# Designing a minibinder against an Rrf2 family regulator

The surface this binder covers is largely helical, with lysines, methionines and a tyrosine at its centre and loops and strands along its edges. It belongs to an Rrf2 family transcriptional regulator from the Terrabacteria group. All structures and binding effects here are computed; none come from measurements.

Target sequence: MKINKSVEQATYVLLILALQKKHTPLKSRVLSKTMGVSDSYLKKILMMLKHNELITASASKKVGYQLARPIDEISLKDVLYALELNHNQIEFNHLANNIFDDQDHVEESENKIINTLQAGLSSFYDELDELKLSDLLKDGAYQNGCIDWNAKG

Starting binder, 69 residues: PVLSDEELDELENLSPEEFNERMLEIFKGMPEEDFDESAREIKKHSPKLFEKFLNFFPEYDHEDFRKIQ

Predicted structure:
Amino acid sequence: MKINKSVEQATYVLLILALQKKHTPLKSRVLSKTMGVSDSYLKKILMMLKHNELITASASKKVGYQLARPIDEISLKDVLYALELNHNQIEFNHLANNIFDDQDHVEESENKIINTLQAGLSSFYDELDELKLSDLLKDGAYQNGCIDWNAKG
Amino acid sequence: PVLSDEELDELENLSPEEFNERMLEIFKGMPEEDFDESAREIKKHSPKLFEKFLNFFPEYDHEDFRKIQ
């Protein structure tokens, strides 16, 4: 499993939105300039976050992106899932049936492999779910925001 | 190239719904350098494909993509 810069950038987008004064929408250019990253790549990340309902895109009154739900309700697991980087299946071709004759032993052994792999994945996602993104912010900083990112650039 | 000419032709002929689903699949896990190159390749391929690509994003992001080289 490769956890790449999309996870980092998505996390910082959500934190920046949570810190924005009055949680007003922010344009992608403000986000990408603040983070010092590619604006075009960040637009890809923003669309994945929007598709998976962590952010909304507003075009009517104030143009930009904002959180779809409070930052204390978003976990690192939610970020990984919104980027569709979760591993939700184990492909198994049952090759042992070509190798061995004892069908009961083969089934038991294959179940041990599959169950072990599944338990590891469950533990990984449980750990990610324990970290709420608000845990990364100081108390009082995110309830109404405290930074005007538009004034900085 | 990140996208072959065959892939670009296929994308151009998809319905809007099929195009959006395919773009999400192509872009998940795609590294930054490949995304930037794919956007340039889409722009160069045809005006029709590029307009479909722009419609994947909110309208206020379209001018930034029109400026890519």

Each mutant is compared with the template, the best design so far. Substitutions are always in the binder.

## Helices 3 and 5

In your view, is F to S at position 35 a gain or a loss for binding?

Result: Seemingly a large loss, by prediction. The phenylalanine, in helix 3, rests against target S40, Y41 and K44. The mutant cannot be placed reliably, probably because serine is too small to cover that patch.

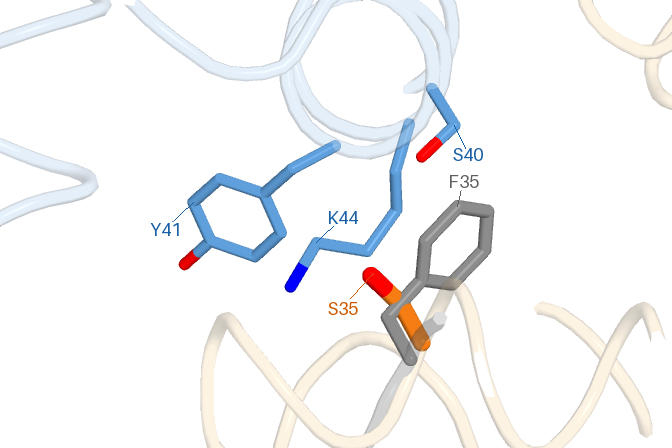
F to S at position 35, overlaid on the template's pose near target S40, Y41 and K44, with the old side chain gray, the new orange and target residues blue. Each close-up shows one of several predicted models, with close polar atoms joined by dashes; only those that persist from model to model count as bonds in the text.

Is E to K at position 32 favourable or unfavourable for binding?

Result: Predicted to be unfavourable. This helix 3 glutamate lies against target S38 and Y41 and forms a salt bridge with target K5. The mutant's placement is uncertain, but reversing the charge would plausibly turn attraction into repulsion.

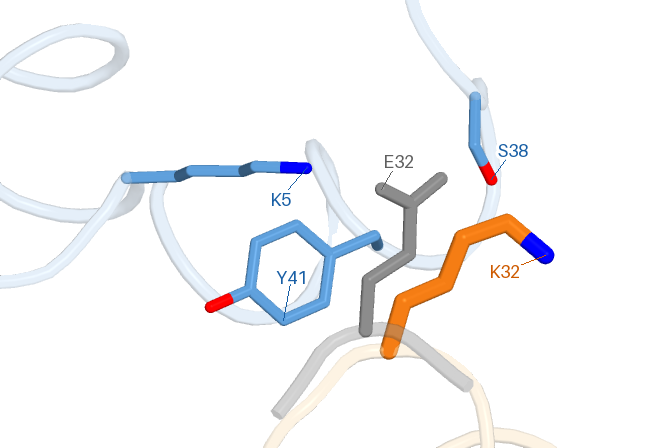
E to K at position 32, with target K5, S38 and Y41.

How do you evaluate F to K at position 35: better binder, worse binder, or equivalent?

Result: A much worse binder in the model, with no dependable binding geometry. Lysine is long, but it lacks a flat ring and would bring positive charge near target K44. Taken with serine, this suggests a need for nonpolar bulk.

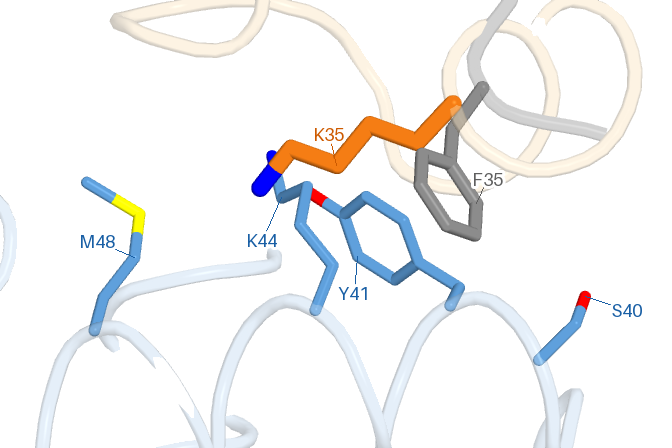
F to K at position 35, overlaid on the template's pose near target S40, Y41, K44 and M48.

Would you call F to Q at position 65 a gain or a loss?

Result: A predicted loss. This helix 5 ring touches target S40 and K43, and the mutant finds no convincing fit. Polar glutamine probably covers the lysine's hydrocarbon stem less well.

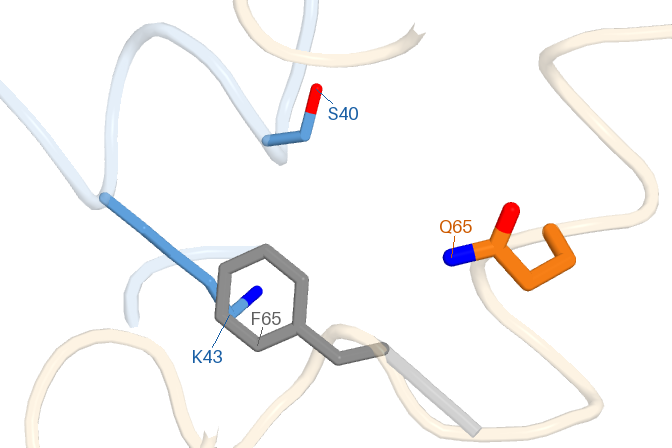
F to Q at position 65, with target S40 and K43.

Is Y to D at position 60 favourable or unfavourable?

Result: Favourable, as computed, and this mutant becomes the template. The helix 5 tyrosine lies along target V63, G64 and Y65, hydrogen bonding to the G64 backbone. Aspartate keeps only V63 of these, but reaches target K27 and forms a salt bridge. That pairing may outweigh the lost contacts, which include binder D61's hydrogen bond to target S28.

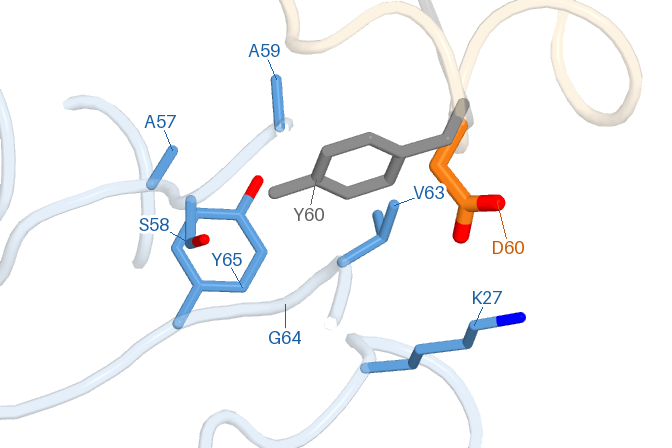
Y to D at position 60, with target residues including K27, V63, G64 and Y65.

Does D to T at position 61 make a better, worse or equivalent binder?

Result: A far worse predicted binder, whose position on the target is unresolved. The aspartate forms a salt bridge with target K43 and a hydrogen bond with target Y65. Threonine, uncharged and branched near the backbone, presumably fits this polar site poorly.

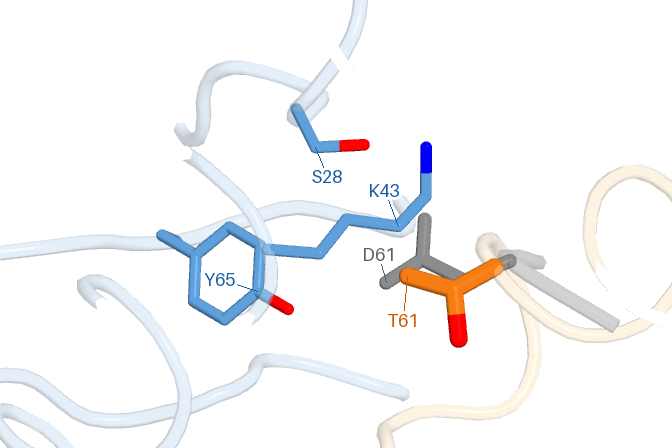
D to T at position 61, with target S28, K43 and Y65.

Would you expect a gain or a loss from E to Q at position 32?

Result: Seemingly a loss in the model. Glutamine still touches target S38 and Y41, but gives up the K5 salt bridge and a hydrogen bond to S38. Elsewhere, target M47 gains binder F27 as a neighbour and loses binder P58. Since glutamine nearly matches glutamate in shape, both substitutions here point to the value of negative charge.

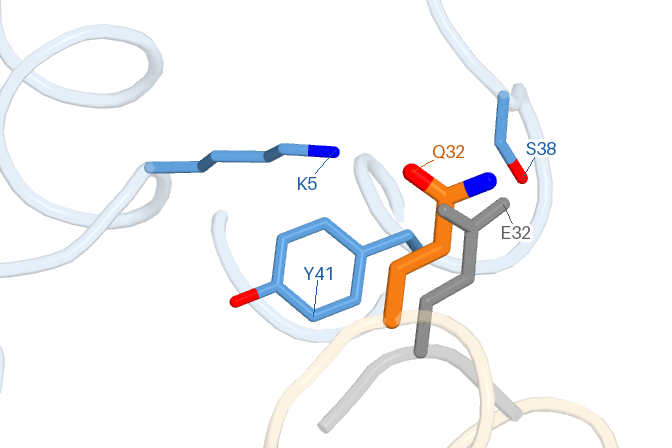
E to Q at position 32, with target K5, S38 and Y41.

## The helix 2 region and the other contact helices

Is L to P at position 24 favourable or unfavourable?

Result: Predicted to be favourable, so the proline joins D60 in the template. Leucine, in helix 2, touches target H51; proline touches M48 as well. Binder K28 also gains contact with target M48 and L85 and a hydrogen bond to the Y81 backbone, although binder D60 parts from target K27. Proline often disrupts helices, but here it may reseat the helix and following loop more snugly.

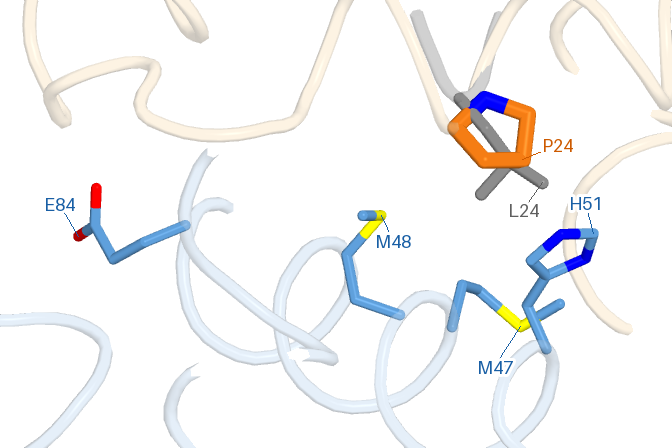
L to P at position 24, with target M47, M48, H51 and E84.

How would you rate K to V at position 28: better, worse or equivalent?

Result: A much worse binder, by prediction. This loop lysine stretches past target M48, E84 and L85 to the Y81 backbone, whereas valine reaches only L85. Binder G29 and M30 also lose backbone hydrogen bonds to target L83 and Y41, and binder F27 leaves M48. New contacts from binder E25 and P58 apparently cannot compensate. The lysine's length and polar tip seem to anchor the loop.

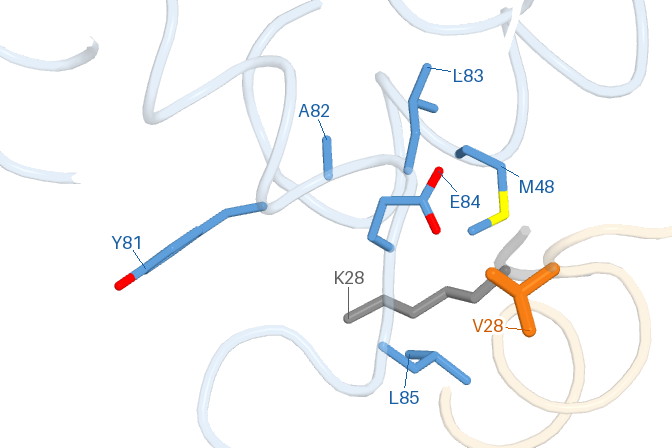
K to V at position 28, with target M48, Y81 and A82 through L85.

Is F to Y at position 56 a gain or a loss, in your view?

Result: A large computed loss. Either ring, in helix 4, meets target M47, but binder P24, F27 and K28 all lose touch with target M48. The cost may lie in that shift, though the local contacts do not explain how an added hydroxyl causes it.

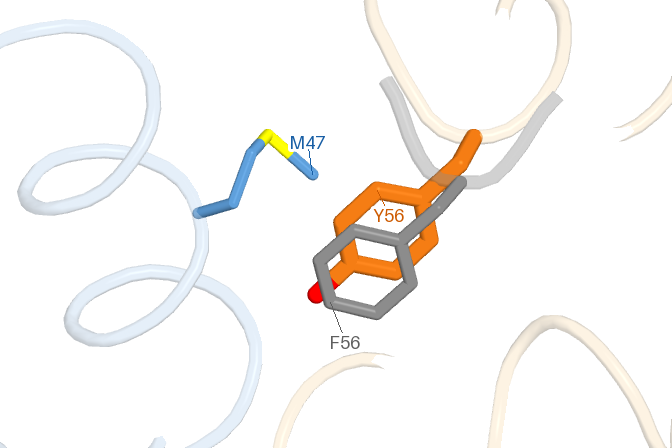
F to Y at position 56, with target M47.

Would D to E at position 36 be favourable or unfavourable?

Result: Unfavourable in the prediction. This helix 3 aspartate hydrogen bonds to target S40, while glutamate only grazes S38 and S40. The charge is unchanged, so the extra length may be a poor fit, even though binder D61 regains its bond to target S28.

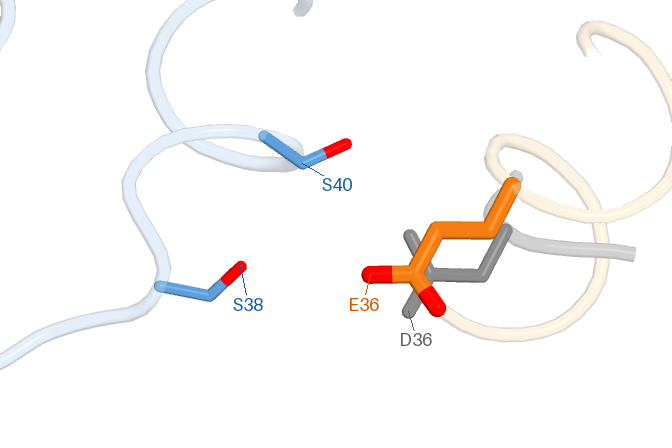
D to E at position 36, with target S38 and S40.

Do K to G at position 28 and F to S at position 65 together give a better, worse or equivalent binder?

Result: A far worse binder as modelled, with no trustworthy placement. Glycine removes the side chain that reaches target Y81, and serine removes the ring beside target K43. Both could contribute, but this mutant cannot separate their effects.

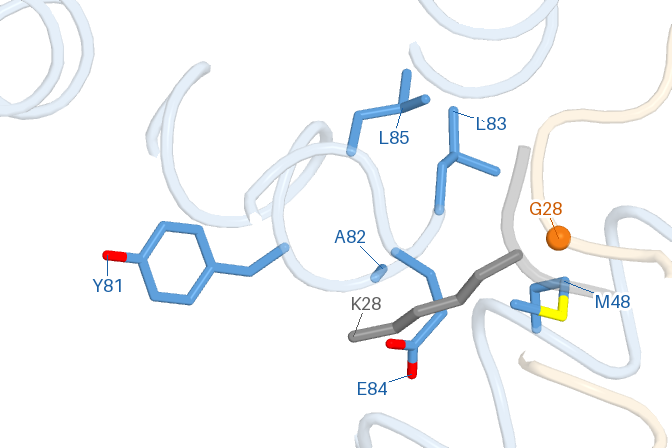
K to G at position 28, with target M48, Y81 and A82 through L85.

## Helix 5 and the wider fold

What is your view of H to R at position 62: gain or loss?

Result: A predicted gain, and R62 enters the template. Neither side chain at this helix 5 position holds a lasting contact with the target. Neighbouring binder D61 trades its salt bridge with target K43 for a backbone hydrogen bond and bonds to target S28, while binder D64 sits less closely against K43. The benefit may be indirect, through the seating of the helix.

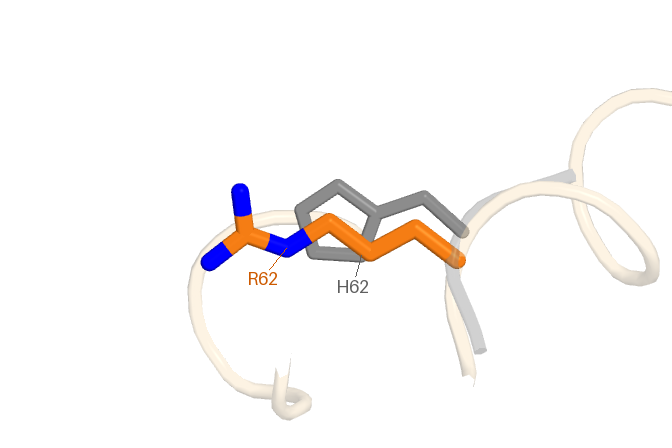
H to R at position 62, with no target residue near enough to draw.

Are F to L at position 27 and E to Q at position 41, taken together, favourable or unfavourable?

Result: Computed to be favourable, and the template takes both. Leucine, in helix 2, keeps the ring's contacts with target K44 and M48 and the backbone hydrogen bond to K44. Binder position 41, in helix 3, stays clear of the target. Binder D36 and D61 lose their bonds to target S40 and S28, so the contacts do not explain the gain, and neither substitution can claim it alone.

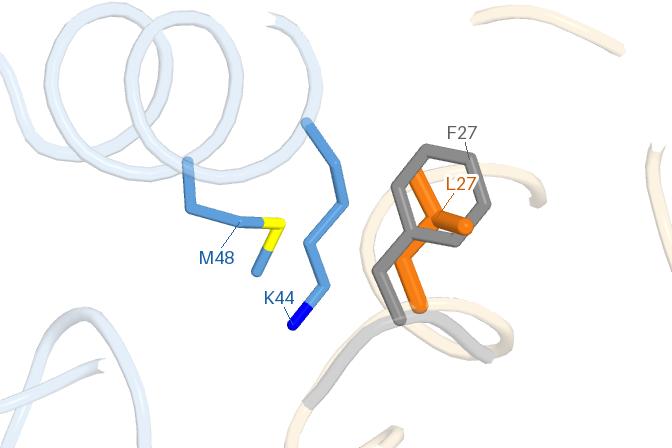
F to L at position 27, with target K44 and M48.

How do you judge D to E at position 5: better, worse or equivalent?

Result: Equivalent in predicted binding, so the template keeps aspartate. Neither residue, in helix 1, steadily engages the target, and they share the same charge.

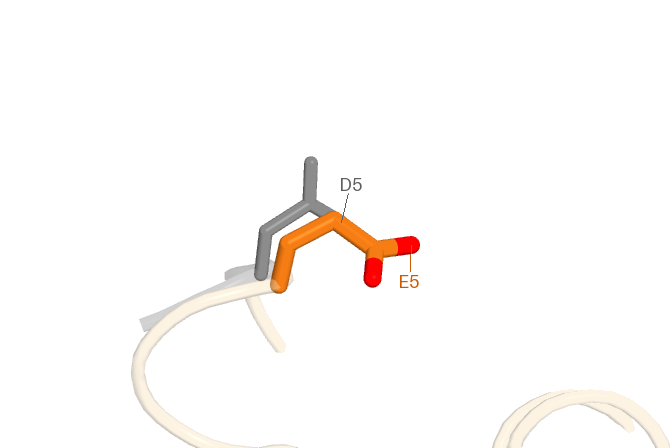
D to E at position 5, with no target residue near enough to draw.

On the current template, is F to Y at position 56 a gain or a loss?

Result: Seemingly neither; the model calls it a wash, and phenylalanine stays. Both rings meet target M47, and this time the M48 contacts hold. The earlier penalty therefore appears to depend on the surrounding sequence, which now includes L27, Q41 and R62.

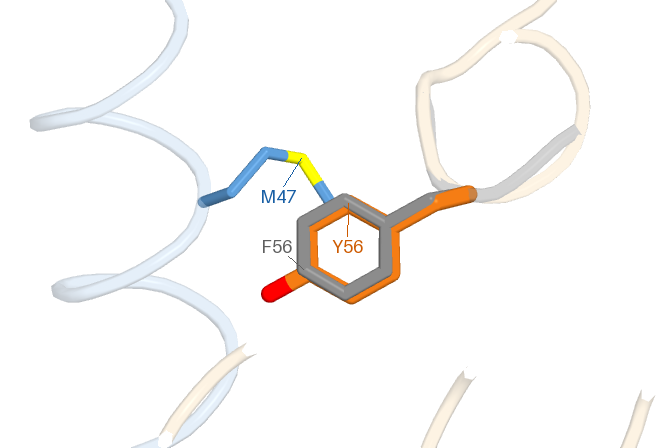
F to Y at position 56, with target M47.

## The whole interface

The best design carries P24, L27, Q41, D60 and R62. It is predicted to bind far better than the starting design, with a confidently modelled interface.

Its sequence: PVLSDEELDELENLSPEEFNERMPEILKGMPEEDFDESARQIKKHSPKLFEKFLNFFPEDDREDFRKIQ

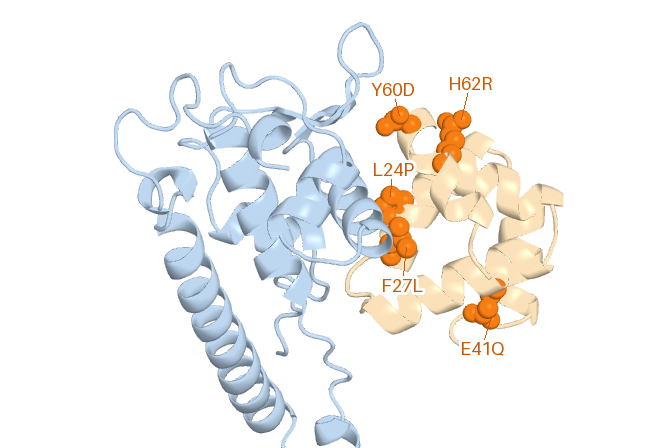
The final complex, with the target pale blue, the binder pale orange and side chains that differ from the start as orange spheres.

The predictions favor nonpolar cover along the target's central helix: binder F35 against Y41 and K44, F65 against K43, F56 and F57 against M47, and P24 and L27 against M48. At binder position 28, they favor a long lysine reaching the target's Y81 backbone, with the adjoining loop hydrogen bonded to target L83, Y41 and K44.

Around this core, the predictions favor acidic binder residues: E32 facing target K5, D61 beside K43 and Y65, and the shorter aspartate at position 36. Binder D64, never varied, pairs with target R29 and K43. D60 and R62 are also preferred, though neither forms a salt bridge with the target in the final model.

The predictions argue against polar replacements at binder positions 35 and 65, removing or reversing the charge at 32, a short side chain at 28, and threonine at 61. Tyrosine at 56 offers no predicted gain and, in one setting, a large loss.